Q: A leucine sits on a loop of this bacteriophage protein, just ahead of a phenylalanine and a proline, facing a 65-residue minibinder.

The target is: MIIKSNLLRAALVCVAKNDPRYYLYGVHITSKYLESTNGHVALRLEHGVNTRRQAIVQFHGKIPKKAETTELHFTKEPYAVHRDIAGVRVGFTVLSMLDGLFPDLDRVIPKKVENGIPHFQAEYLAYPYEMFKADSGFITVSMYPSGMTDSCLMKFSDNINQRYGNPQFVVMPCRV

The starting binder is: MDDDYDEDDEYRYSFLPLADYGNTLQQRHRDDPEGIARLKAAYRALVDGEISDEEFRARAEEIFR

Computed backbone of the complex, before any changes:
Amino acid sequence: MIIKSNLLRAALVCVAKNDPRYYLYGVHITSKYLESTNGHVALRLEHGVNTRRQAIVQFHGKIPKKAETTELHFTKEPYAVHRDIAGVRVGFTVLSMLDGLFPDLDRVIPKKVENGIPHFQAEYLAYPYEMFKADSGFITVSMYPSGMTDSCLMKFSDNINQRYGNPQFVVMPCRV
Amino acid sequence: MDDDYDEDDEYRYSFLPLADYGNTLQQRHRDDPEGIARLKAAYRALVDGEISDEEFRARAEEIFR
């Protein structure tokens, strides 16, 4: 399975790092989507690959910034090969296949906008910059809050949508 | 665990109510691979909209009773 490396780099921004829910350390791959969450933010994007794959995949290392494609090998010892635009290998990442039930992101992506003045951790509001900064010097977000207690949907420019598989990003508000 | 910044200042609503439940059952019953396979099938049916939250919970209880 070959996926554009920028999609995986974006999804990896949103994985958990210090959570007892070990299945959140990975990127969830479905037939249509890459999905990731740390319980405070969630990302869903379209990978554009024809696959029936259902897996939660932990990456043990970063995907090089110059990688254009990442080829996933789901062997007994899973790994990924990263290649640049010329097809030259620029990296190798060990993978773990995680065993768990990934959250249903259809339940966390809000369906309506509700008025309010929600509060957010600023670090989570910076996630879109971390996800997309390699491909744009100008990154804008449109925010669609759902009152003070439900997730806020962020939408992006046409350029980001085209390059990143129509990403949907949500952030949970915090109580002050 | 310092109170300098109040971790309760985060309003954390779980994205994961039935996933958390299902993963707890999977960990608890990790020695029952057939039961886990049935649980995973029930969870896929839930995510696909084929069964309700209540029906998923009922199936999970039946699998691991």

How should I read the results?

A: However reasonable they seem, the structures and effects on binding, around that leucine, L101, and everywhere else, are computed rather than measured. Each design is compared with the parent sequence, meaning the best one so far.

Q: What happens with N23W+V47Y, in the binder's first and second helices?

A: It underperforms the start by a wide margin in silico. Binder N23 lies against target Y23, G100 and L101, hydrogen bonding to Y23 and the L101 backbone, while binder V47 touches target D104. The mutant has no reliable placement. Crowding by the larger rings is plausible, but neither mutation can be singled out.

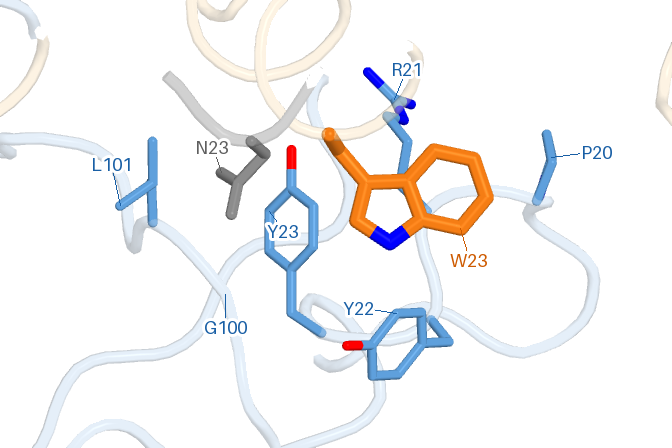
N23W near target Y23, G100 and L101, with the old side chain gray, the new one orange and target residues blue. Dashes in these pictures mark polar contacts in a single prediction; the text counts only contacts that most of the models share.

Q: And D9G+F15L+N23M, spanning the opening loop and first helix?

A: This also underperforms badly, leaving the binding mode uncertain. In the parent sequence, D9 shares a backbone hydrogen bond with target R175, and F15 rests on target V108. Methionine cannot reproduce the side-chain hydrogen bonding of binder N23, though a looser loop or the missing ring could also matter.

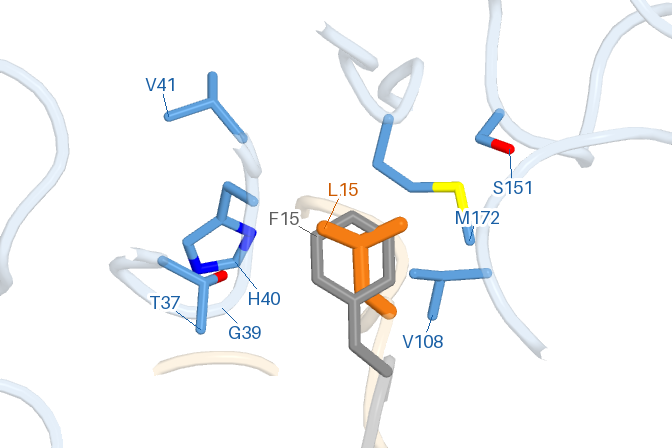
F15L with target G39, H40, V41, V108 and M172.

Q: How does L16W+L18D+Y43W, across the first two helices, fare?

A: It heavily underperforms in silico. Binder L16 sits against target P103, L18 grazes target R107, and Y43 meets target L101 while hydrogen bonding to the F102 backbone. The tryptophans may be too bulky here, but no dependable complex emerges to show it.

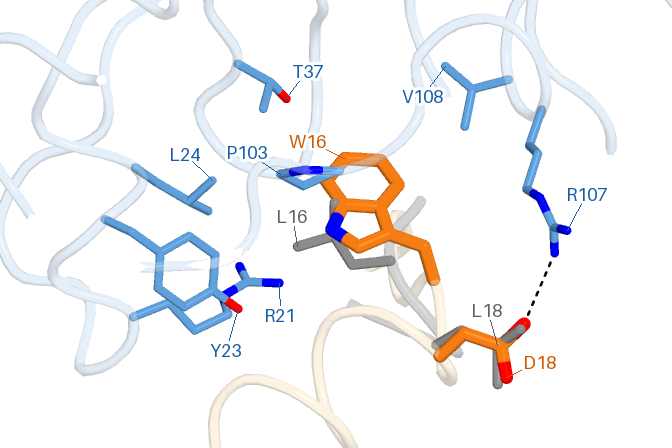
L16W+L18D with target R21, Y23, P103 and R107.

Q: What about G22E alone, in the first helix?

A: That design underperforms severely. Binder G22 only brushes target L101, and with glutamate there the binder cannot be placed with confidence. The position probably has little room for a long, charged side chain beside a hydrophobic one.

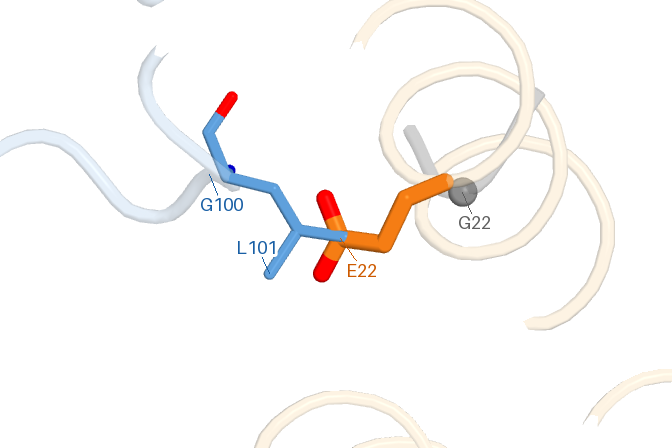
G22E laid onto the parent sequence's pose, beside target G100 and L101.

Q: What comes of A19G+K40E, in the first and second helices?

A: It greatly underperforms, so the start remains the parent sequence. Binder A19 lightly touches target Y23, L101 and P103, and binder K40 forms a salt bridge with target D99. Glutamate could repel D99 and glycine could loosen the helix, but without a trustworthy pose both are inferences.

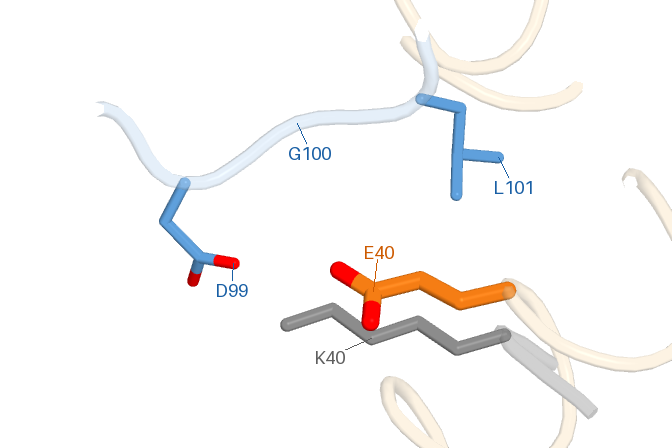
K40E laid onto the parent sequence's pose, near target D99, G100 and L101.

Q: And L16F+Q26M+L46Y, in those same helices?

A: This outperforms the start in silico and becomes the parent sequence. Binder F16 keeps leucine's contact with target P103 and also reaches T37 and G39. Binder M26 trades glutamine's hydrogen bonds to target D99 for packing against G100 and L101. Where binder L46 only skimmed target R107, Y46 lies against D104 and R107 and hydrogen bonds to the arginine.

Elsewhere, binder A19 settles onto target P103 and binder D20 gains a salt bridge with target R21, while binder Y11 and N23 lose some packing. Fuller coverage of the surface may explain the gain, which belongs to the mutations as a group.

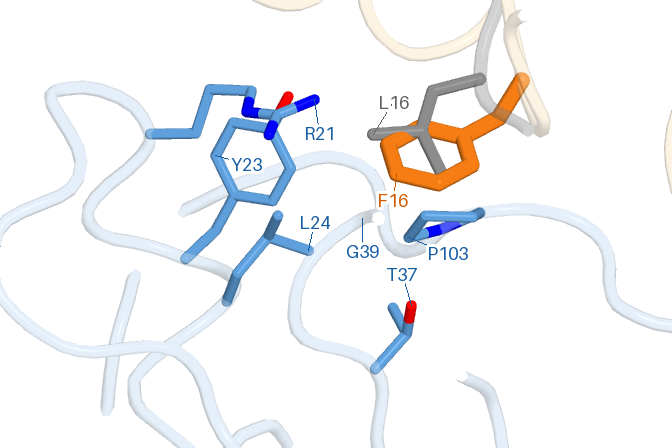
L16F with target T37, G39 and P103.

Q: What does D32N do, in the loop after the first helix?

A: It performs about level with the parent sequence and is not kept. Neither side chain holds a lasting target contact, so the charge seems unimportant. Binder V47 picks up packing against target D104, with no evident benefit.

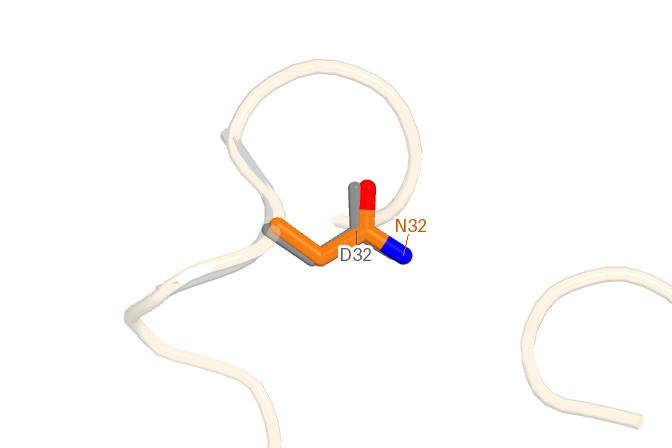
D32N, with no target residue close enough to be drawn.

Q: How about F15P, early in the first helix?

A: Proline outperforms phenylalanine in silico and is carried forward. In the parent sequence, F15 spreads over target G39, H40, V41, V108 and M172, whereas P15 retains only M172. Binder R44 now meets target Q54 and binder Y46 hydrogen bonds to target D104, but binder D20 loses its bonds to target R21 and Y23. These contacts do not clearly explain the gain. Proline often suits the beginning of a helix, which may help.

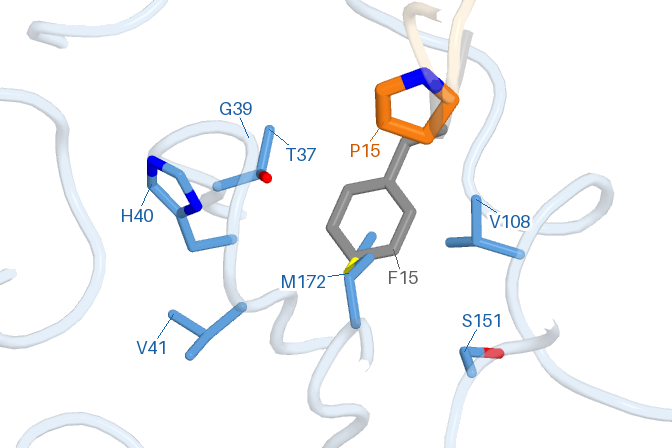
F15P with target G39, H40, V41, V108 and M172.

Q: What follows from D20A, further along that helix?

A: The design underperforms. Binder D20 by now only skirts target R21 and Y23, and alanine keeps just a faint touch on Y23. Binder N23 also loses its hydrogen bond to that tyrosine. Aspartate may offer a useful negative charge near the arginine even without a steady salt bridge.

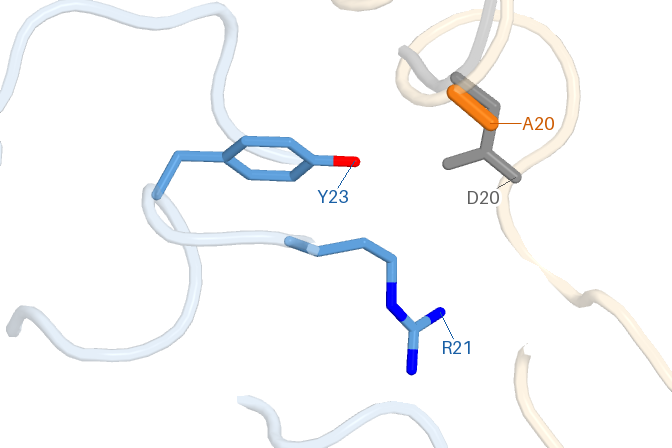
D20A beside target R21 and Y23.

Q: And D53P+E61R, in the third helix?

A: The result is essentially a tie, and the parent sequence stays. Binder D53 gives up its salt bridge with target R107, while position 61 has no persistent target contact before or after. That bridge appears dispensable in this setting.

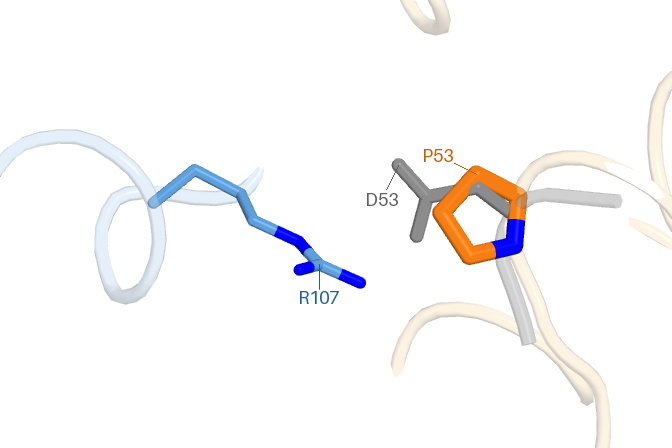
D53P near target R107.

Q: What is the outcome of P17G+E34A, in the first and second helices?

A: The pair outperforms the parent sequence in silico, and both mutations are kept. Binder P17 leaned on target R107, whereas G17 makes no stable contact, and neither does E34 or A34. Binder P15 moves from target M172 to R107, and binder F16 gains target G39 and M172 while leaving L105. Binder N23 loses its hydrogen bond to target Y23. Removing the proline may let its neighbors settle better, but its effect is not separated from that of E34A.

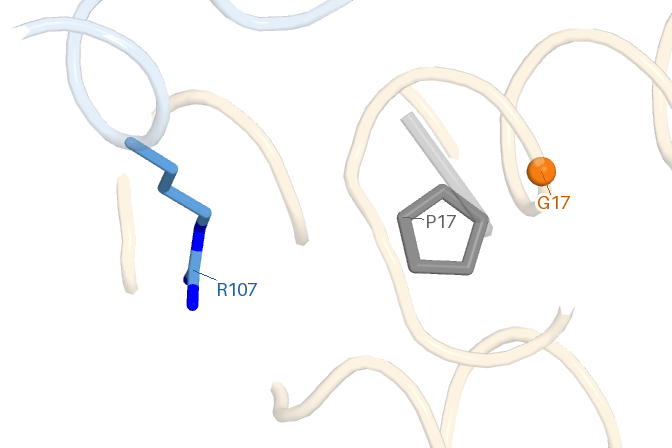
P17G near target R107.

Q: What about F16G, in the first helix?

A: Glycine underperforms here. Binder F16 covers target T37, G39, P103, V108 and M172, while G16 scarcely reaches target Y23 and P103. This lone mutation supports a role for the ring in filling a largely nonpolar patch, although glycine may also weaken the helix.

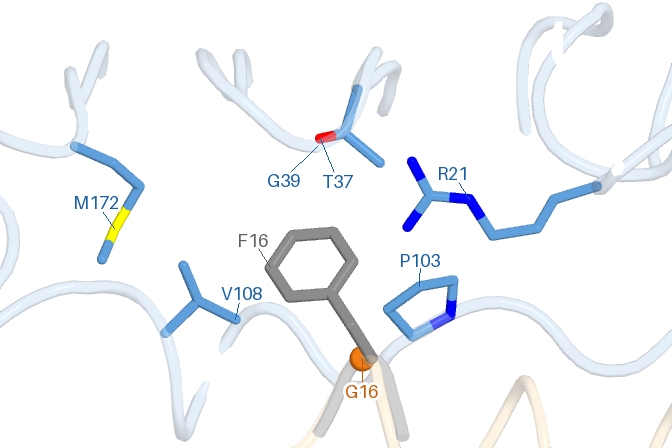
F16G with target T37, G39, P103, V108 and M172.

Q: How does Y43R, in the second helix, compare?

A: It underperforms the parent sequence in silico. Like tyrosine, arginine lies against target L101 and hydrogen bonds to the F102 backbone, so its own contacts do not explain the drop. Binder V47 does lose touch with target D104. Perhaps the rigid, neutral ring supports this region better than a flexible, charged chain.

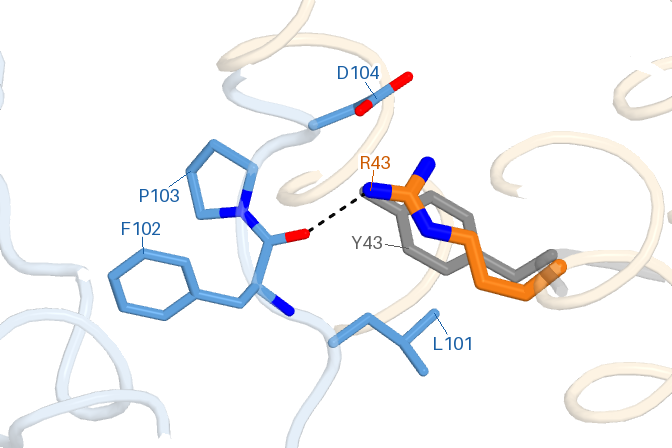
Y43R with target L101, F102, P103 and D104.

Q: And P15Y+F16R+Y46R, across the first two helices?

A: This one underperforms by a large margin. Binder P15 contacts target R107 and V108, while Y15 meets P103, D104 and V108. Binder R16 replaces the ring's packing with a positive charge near target R21, and binder R46 puts another beside target R107, tyrosine's former partner.

The binder shifts, losing contacts through its D20, M26 and Q27, though its N23 and D53 regain bonds to target Y23 and R107, respectively. Charge repulsion is a likely contributor, but no mutation is isolated.

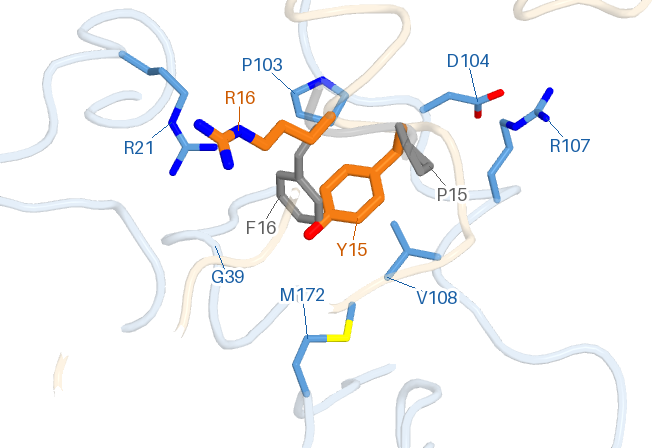
P15Y+F16R with target R21, P103, D104, R107 and V108.

Q: What does M26L do, in the first helix?

A: It roughly matches the parent sequence in silico and is not adopted. Binder M26 touches target D99 and L101, and leucine keeps only L101. Either hydrophobic side chain seems adequate.

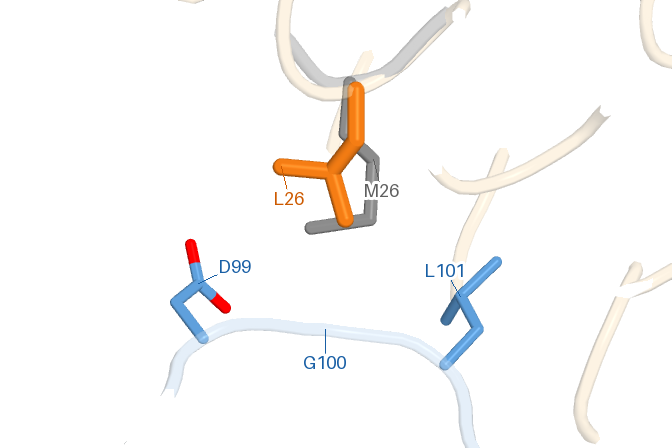
M26L beside target D99, G100 and L101.

Q: Which design is best overall?

A: The one carrying F15P+L16F+P17G+Q26M+E34A+L46Y. It far outperforms the start in silico, and its interface is predicted with confidence.

Its sequence is: MDDDYDEDDEYRYSPFGLADYGNTLMQRHRDDPAGIARLKAAYRAYVDGEISDEEFRARAEEIFR

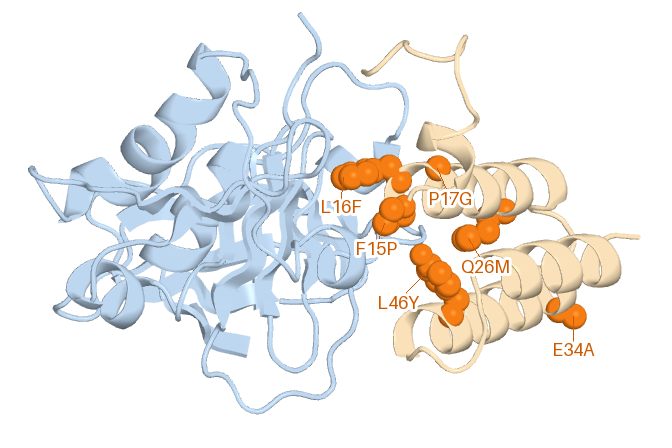
The whole final complex, with the target pale blue, the binder pale orange and side chains that differ from the start as orange spheres.

Q: What does this target want from a binder?

A: The predictions favor nonpolar packing around target L101 and P103, edged with hydrogen bonds. On the binder, that means phenylalanine at 16 reaching across target P103, V108 and M172, proline at 15, and tyrosine at 43 against target L101 and the F102 backbone. Tyrosine at 46 beside target R107, methionine at 26, glycine at 17 and alanine at 34 are favored as parts of combinations, with leucine serving about as well at 26.

They also favor keeping binder D20 near target R21 and Y23, and glycine at 22. Binder N23, bonded to the target L101 backbone, and binder K40, paired with target D99, look worth preserving, though neither is changed alone. The things to avoid are glutamate at binder position 22, removal of the ring at 16 or 43 and, more tentatively, oversized side chains at the interface or like charges facing target R21, D99 and R107.